# Mutating a minibinder against a secreted Amycolatopsis protein

Target, a secreted protein from Amycolatopsis (possibly one domain of it): MLASLLLTLPAPLTTEKAAEAPCDGVTVAVALPGELVVRCATGATDARQALDRTGLAVHAGRGEGPYGDSGYVCRINETPSPADDDCTGHQDGAPYWKVWRVGLDPVAWRTSQTGDGPAGVPVCPGSLVGFSFGAEMPVGPADVMAPGWLPPTC

Starting minibinder, 68 residues: MSRRAQIEKGVDSLNAFVRETYGEDGVKNLTEREIKGYIILAREFLKKKFGLDASPEEVDAVRREKLQ

Computed backbone of the complex, before any changes:
Amino acid sequence: MLASLLLTLPAPLTTEKAAEAPCDGVTVAVALPGELVVRCATGATDARQALDRTGLAVHAGRGEGPYGDSGYVCRINETPSPADDDCTGHQDGAPYWKVWRVGLDPVAWRTSQTGDGPAGVPVCPGSLVGFSFGAEMPVGPADVMAPGWLPPTC
Amino acid sequence: MSRRAQIEKGVDSLNAFVRETYGEDGVKNLTEREIKGYIILAREFLKKKFGLDASPEEVDAVRREKLQ
């Protein structure tokens, strides 16, 4: 009987908790394999700049299509691996780094609708953005926002 | 600041957020589910900024008023 309680489950996400002090910049949530990284990025005016200021290794895509160097994100840290995507161009149907902002359905993540990628997503102090690779964000924005988070006025 | 003025500030703040996130016409095109999320965030805004416990109905009334 006890063995049935030991079903193998996916490893739980580990979350780097925000500092005790409120974020005086942009809260950036990045869904890496097995880990949700939440960082505070100061001085950013778009989501690509905020991502660059997290300290994660960000690699732009090179491309002949609409995803050239216009702020498109190909890789964060080691996802995807160079063997899976060498970042020389986006292939139809391949997974990619999606950028998310806080939406209202109800309070849930909403993808950017623009072709400019994260560089086309304006942010300011108090903004919250998410990044996920080829998938939905693993938790809702309420799970990463500081208590009493307020929509910013950019 | 009066209670009504405080609620208007909350609605103005949420409308600015919606315009940035959904585009300039976003405030008038919210779905019923999005309006529920809007009201949740506006009430949290009012509580935090002013210590005001506004009902969902009060917030929604001001939201509708500003749409016209």

The site is made of target loops. The stretch from Arg101 to Arg110 sets hydrophobic Leu104 among charged side chains, and the proline-rich C-terminal tail offers Leu150, Pro151 and Pro152. The binder meets them with helix 1, helix 2 and the loop between.

All structures and binding changes described here are a computational model's predictions, not experimental observations. Each variant is made from, and compared with, the best design so far, called the baseline.

## Tyr22→Arg/Leu30→Trp

Binder Tyr22, in helix 1, lies against target Gly103, Leu104 and Arg110 and hydrogen-bonds to the Leu104 backbone. Leu30, in the binder's loop, touches the same leucine. Could Tyr22→Arg/Leu30→Trp boost predicted affinity?

Result: No, it likely reduces binding, and the baseline stays. The model finds no reliable bound arrangement. Disturbed packing around target Leu104 is a plausible cause, though either mutation could be responsible.

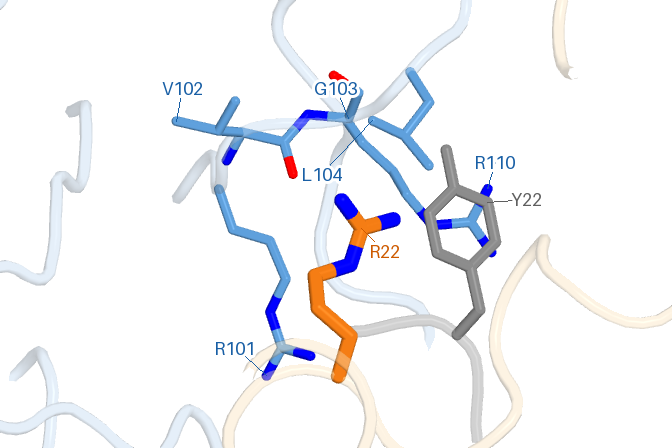
Tyr22→Arg near target Gly103, Leu104 and Arg110, with the old side chain gray, the new one orange and target residues blue. Throughout, dashed lines are the polar contacts of just the one model drawn; a bond that most other predictions lack is treated as absent in the text.

## Leu14→Asp

Binder Leu14, in helix 1, rests on target Pro151. Would Leu14→Asp tighten or loosen the modelled grip?

Result: Loosen it, in the prediction, so Leu14 stays. The variant cannot be placed with confidence. A proline ring offers a nonpolar surface, which probably cannot compensate for stripping water from a carboxylate.

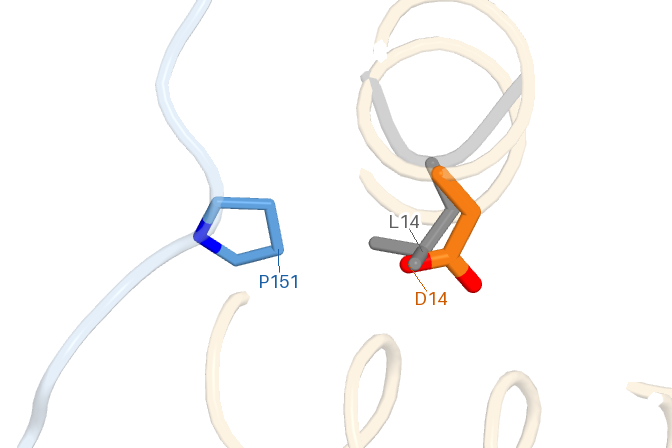
Leu14→Asp beside target Pro151.

## Glu34→Trp

Binder Glu34, in helix 2, contacts target Leu104 and Asp105. Should you expect Glu34→Trp to leave binding intact, or change it?

Result: Expect a change for the worse; Glu34 stays. No dependable complex emerges, perhaps because the rigid indole does not fit where a flexible glutamate does.

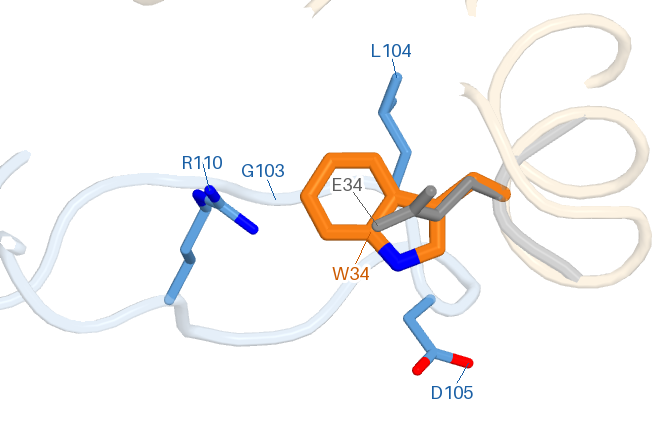
Glu34→Trp near target Gly103, Leu104, Asp105 and Arg110.

## Thr21→Glu/Tyr38→Phe

Binder Thr21, in helix 1, only grazes target Arg101, Val102 and Arg110. Binder Tyr38, in helix 2, sits against target Leu104. How would you rate Thr21→Glu/Tyr38→Phe: helps, hurts or neutral?

Result: It helps predicted binding, and both mutations enter the baseline. Glu21 forms salt bridges with target Arg101 and Arg110, while Phe38 just brushes target Leu104 and Pro106. Binder Arg33 gains a hydrogen bond to the target's Asp105 backbone, and binder Lys36 and Ile40 reach target Pro106 and Val107, respectively. Binder Leu30 leaves target Leu104, and binder Lys48 leaves target Leu150. Charge pairing is an attractive explanation, but neither mutation is tested alone.

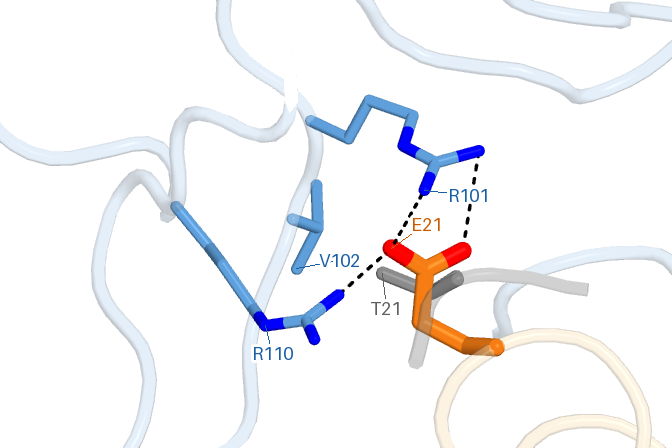
Thr21→Glu with target Arg101, Val102 and Arg110.

## Arg33→Phe/Lys48→Arg

In the binder's helix 2, Arg33 holds target Asp105 through packing, a salt bridge and a hydrogen bond to its backbone, while Lys48 touches target Gly148. Should you worry that Arg33→Phe/Lys48→Arg might wreck predicted binding?

Result: Yes, binding is predicted to worsen greatly, with no trustworthy pose, and the pair is dropped. Phenylalanine cannot replace arginine's polar bonds, which probably matters more than the charge-preserving swap at position 48.

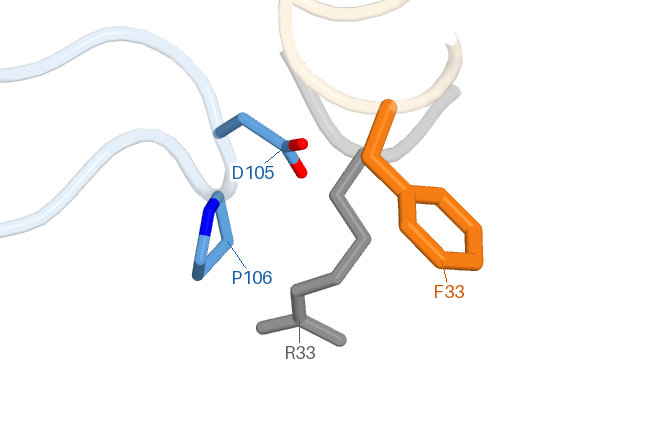
Arg33→Phe beside target Asp105 and Pro106.

## Lys48→Gln

Binder Lys48 still lies against Gly148 in the target's tail. Does Lys48→Gln do anything to computed binding at all?

Result: Yes, it is predicted to strengthen it, and Gln48 joins the baseline. The glutamine touches target Pro147 as well as Gly148. A neutral amide may settle against this uncharged stretch more readily than lysine's charged tip.

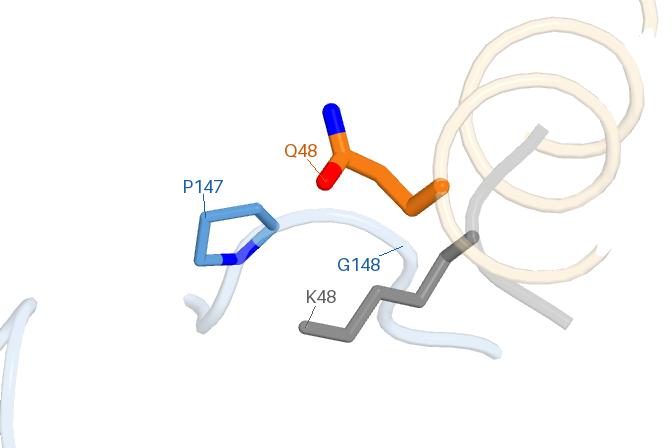
Lys48→Gln beside target Pro147 and Gly148.

## Ile40→Lys/Gln48→Lys

Along the binder's helix 2, Ile40 meets target Val107, and Gln48 meets target Pro147 and Gly148. Could Ile40→Lys/Gln48→Lys raise the expected affinity?

Result: No, predicted binding falls sharply, no convincing complex forms, and the baseline holds. Restoring Lys48 undoes the previous gain, but earlier baselines dock with that lysine. Placing a charge beside nonpolar target Val107 therefore probably adds a penalty.

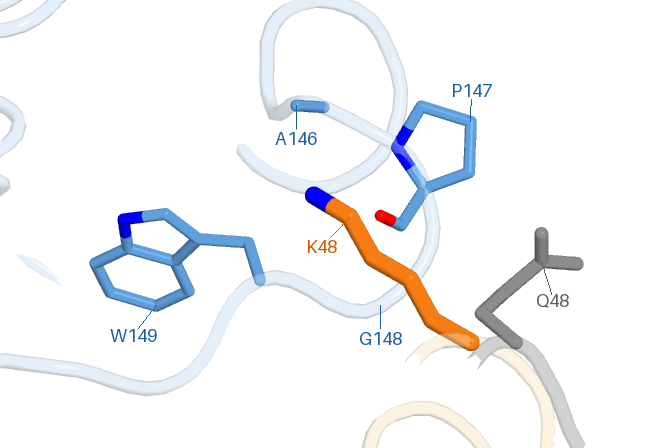
Gln48→Lys near target Ala146, Pro147, Gly148 and Trp149.

## Glu21→Lys/Phe38→Tyr

Binder Glu21 pairs with target Arg101 and Arg110, and binder Phe38 lightly touches target Leu104. Would Glu21→Lys/Phe38→Tyr tighten or loosen the predicted hold?

Result: Loosen it greatly, according to the model, which cannot settle on a pose. Neither mutation is kept. Since the starting design accommodates Tyr38, repulsion between Lys21 and the target's arginines is the likelier cause.

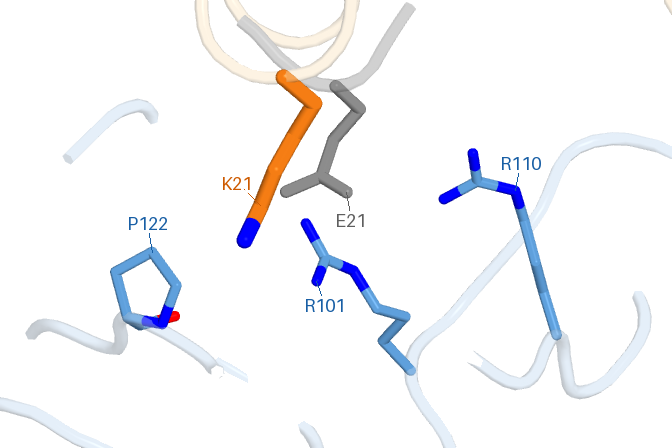
Glu21→Lys with target Arg101 and Arg110.

## Gly37→Leu/Leu41→Trp

These positions lie a turn apart in the binder's helix 2. Gly37 scarcely reaches target Leu104, Pro106 and Val107, while Leu41 contacts target Val107 and Met145. Should you expect Gly37→Leu/Leu41→Trp to preserve binding, or change it?

Result: Expect a change for the better; both mutations join the baseline. Leu37 covers target Leu104 and Asp105. Trp41 hydrogen-bonds to the target's Leu104 backbone and nestles among its Leu104, Pro106, Trp149, Leu150 and Pro151. Binder Phe17 gains contact with target Gly103 and Pro152, and binder Val18 with target Leu104.

In exchange, binder Leu14 loses target Leu150, binder Glu20 loses target Thr153, and binder Glu21 gives up its salt bridge to target Arg110. The larger side chains probably fill space and connect the target's loop and tail, though their separate shares of the gain are unknown.

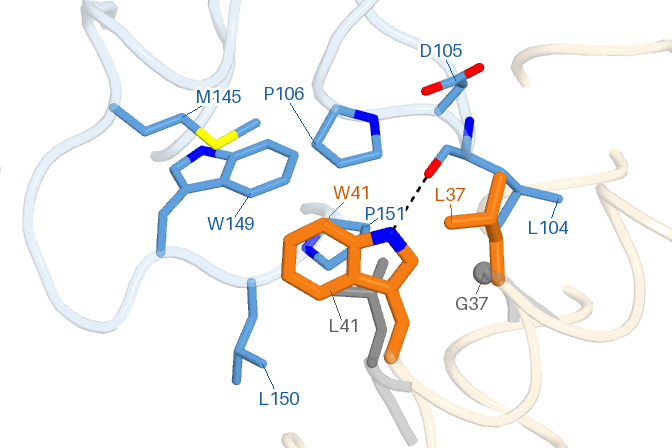
Gly37→Leu/Leu41→Trp among target Leu104, Asp105, Pro106, Trp149, Leu150 and Pro151.

## Phe17→Met/Arg33→Gln

Binder Phe17, in helix 1, spans target Gly103, Leu104, Pro151 and Pro152. Binder Arg33 forms a salt bridge with target Asp105. Is Phe17→Met/Arg33→Gln helpful, harmful or neutral?

Result: It badly hurts predicted binding and is discarded. Its placement is uncertain, and the cost could come from losing the flat aromatic ring, the charge pair or both.

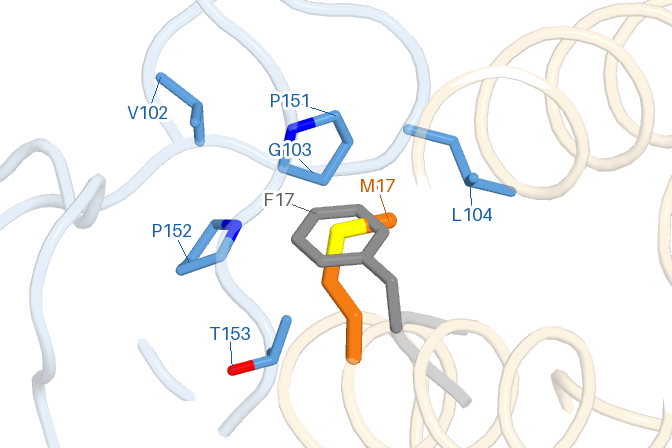
Phe17→Met among target Gly103, Leu104, Pro151 and Pro152.

## Glu20→Met/Leu46→Ala

Binder Glu20, in helix 1, touches target Cys154 and hydrogen-bonds to its backbone. Binder Leu46, in helix 2, has no lasting target contact. Is there reason to fear that Glu20→Met/Leu46→Ala ruins modelled binding?

Result: No, predicted binding stays about level, and the baseline is unchanged. Met20 still touches target Cys154 without the hydrogen bond, and Ala46 remains out of steady contact. That bond seems dispensable, perhaps because it lies at the edge of the site.

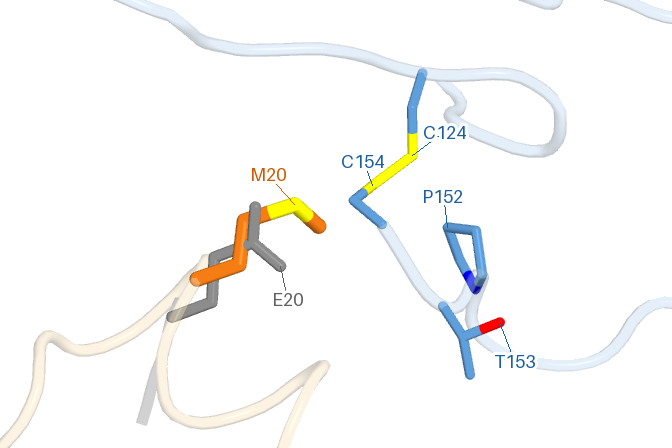
Glu20→Met near target Pro152, Thr153 and Cys154.

## Phe17→Leu/Leu37→Gln

Binder Phe17 lies against target Gly103, Leu104, Pro151 and Pro152, and binder Leu37 against target Leu104 and Asp105. Does Phe17→Leu/Leu37→Gln make any difference to predicted binding?

Result: Yes, computed binding is much weaker, and neither mutation is kept. Leu17 retains only target Pro151, while Gln37 touches target Leu104 and Pro106. Binder Glu20 gains a salt bridge to target Arg101, but binder Trp41 loses its hydrogen bond to target Leu104. Poorer central packing apparently outweighs the new charge pair.

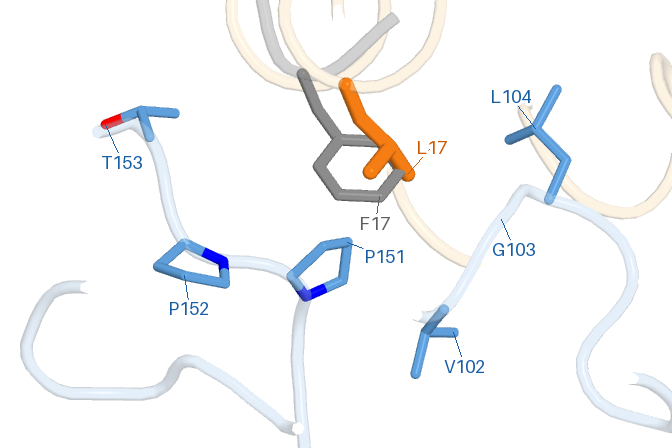
Phe17→Leu with target Gly103, Leu104, Pro151 and Pro152.

## Leu37→Asn

Binder Leu37 presents a nonpolar surface to target Leu104 and Asp105. Could Leu37→Asn improve computed affinity?

Result: No, a large loss is predicted, and Leu37 stays. Asn37 touches target Leu104 and hydrogen-bonds to its backbone, but binder Trp41 loses its own bond there, and binder Gln48 no longer rests on target Gly148. Asparagine may compete with the tryptophan while giving less hydrophobic cover, so a new hydrogen bond need not be a net gain.

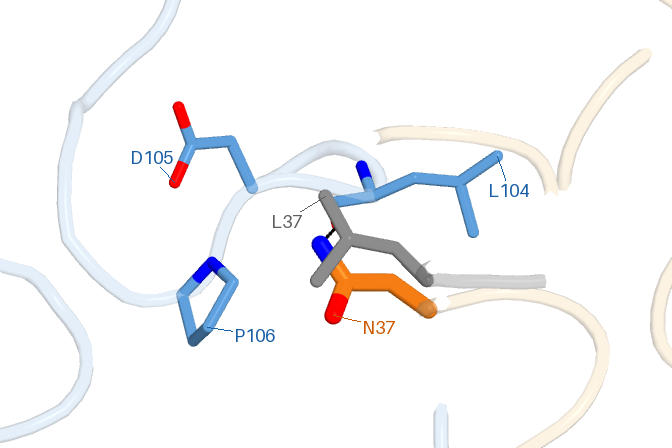
Leu37→Asn beside target Leu104, Asp105 and Pro106.

## Phe17→Tyr/Phe50→Leu

Binder Phe17 bridges the target's Gly103–Leu104 and Pro151–Pro152 segments. Binder Phe50, in helix 2, makes no persistent target contact. Would Phe17→Tyr/Phe50→Leu tighten or loosen the modelled grip?

Result: Likely neither; the prediction is about the same and the baseline stays. Tyr17 keeps contact with target Gly103, Pro151 and Pro152 and hydrogen-bonds to the backbone of target Val102 and Gly103. Leu50 stays off the interface, while binder Lys49 gains contact with target Leu150. The ring seems to preserve most of the fit, and the new bonds may merely repay the cost of burying a hydroxyl.

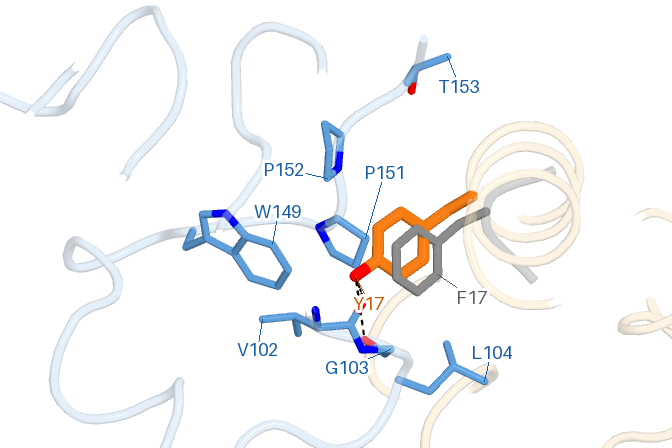
Phe17→Tyr among target Val102, Gly103, Pro151 and Pro152.

## Glu44→Tyr/Lys49→Val

In the binder's helix 2, Glu44 leans on target Leu150, and Lys49 only skims it. Should you expect Glu44→Tyr/Lys49→Val to leave binding as it is, or alter it?

Result: Expect it to become much worse; the pair is rejected. The binder shifts, neither new residue keeps steady target contact, and binder Gln48 loses its hydrogen bond to target Gly148 and its packing with target Gly148 and Leu150. This part of helix 2 may help position the binder on the tail, but the two mutations' effects cannot be separated.

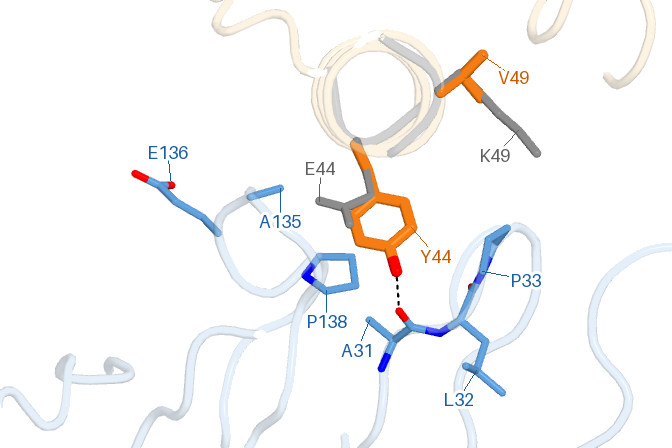
Glu44→Tyr/Lys49→Val with target Ala31, Leu32, Pro33, Ala135, Glu136 and Pro138.

## Tyr22→Leu

Binder Tyr22 still contacts target Gly103, Leu104 and Arg110, with a hydrogen bond to the Leu104 backbone. Should you worry that Tyr22→Leu might spoil predicted binding?

Result: Yes, a steep decline is predicted, with no reliable docking, so Tyr22 stays. Leucine lacks both the ring and the hydroxyl, which suggests that hydrophobicity alone is insufficient here.

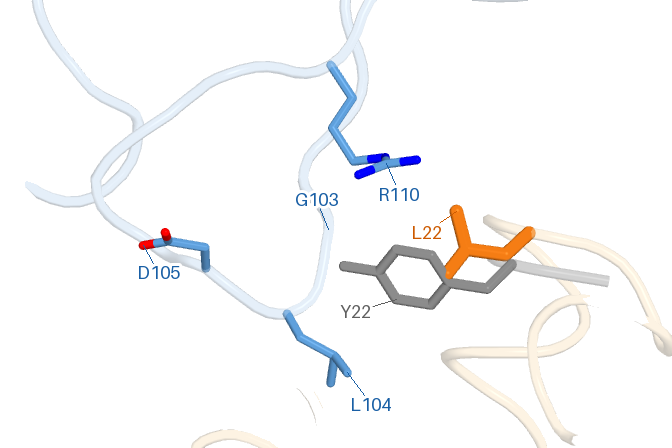
Tyr22→Leu near target Gly103, Leu104, Asp105 and Arg110.

## Phe17→Leu

The ring of binder Phe17 reaches target Gly103, Leu104, Pro151 and Pro152. Does Phe17→Leu by itself affect modelled binding at all?

Result: Yes, it is predicted to weaken it severely, and Phe17 stays. Leucine is thus harmful even without Leu37→Gln. Together with the methionine and tyrosine variants, this suggests that spanning loop and tail takes an aromatic ring. The model finds no secure pose, and the contacts do not explain why it finds one for Phe17→Leu/Leu37→Gln.

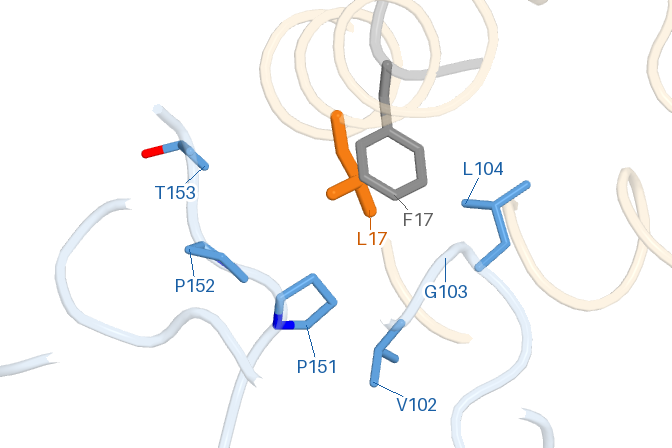
Phe17→Leu among target Gly103, Leu104, Pro151 and Pro152.

## The final design

The best design overall: MSRRAQIEKGVDSLNAFVREEYGEDGVKNLTEREIKLFIIWAREFLKQKFGLDASPEEVDAVRREKLQ

It carries Thr21→Glu/Gly37→Leu/Tyr38→Phe/Leu41→Trp/Lys48→Gln. Its predicted binding is far better than the starting design's, and its interface is modelled with confidence.

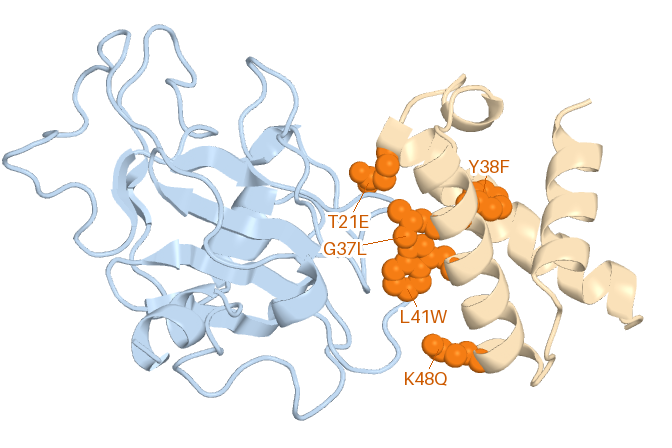
The final complex, with the target pale blue, the binder pale orange and side chains that differ from the start as orange spheres.

## What this target wants

The predictions favor a binder that surrounds target Leu104 while also holding the tail around target Pro151. On the binder, that means an aromatic ring at position 17, tyrosine at 22, and leucine at 37 together with tryptophan at 41. Tyr22 and Trp41 both combine broad packing with a hydrogen bond to the target's Leu104 backbone.

Around this core, the favored binder has Glu21 facing target Arg101, Arg33 facing target Asp105, nonpolar Leu14 on target Pro151 and neutral Gln48 beside target Gly148. Binder positions 20, 46 and 50 appear tolerant of the substitutions tried.

The predictions disfavor leucine in place of the rings at binder positions 17 and 22, a polar amide at 37, aspartate at 14 and tryptophan at 34. Paired mutations suggest, less directly, avoiding lysine at 21 or 40, removal of the charge at 33, and tyrosine at 44 combined with valine at 49.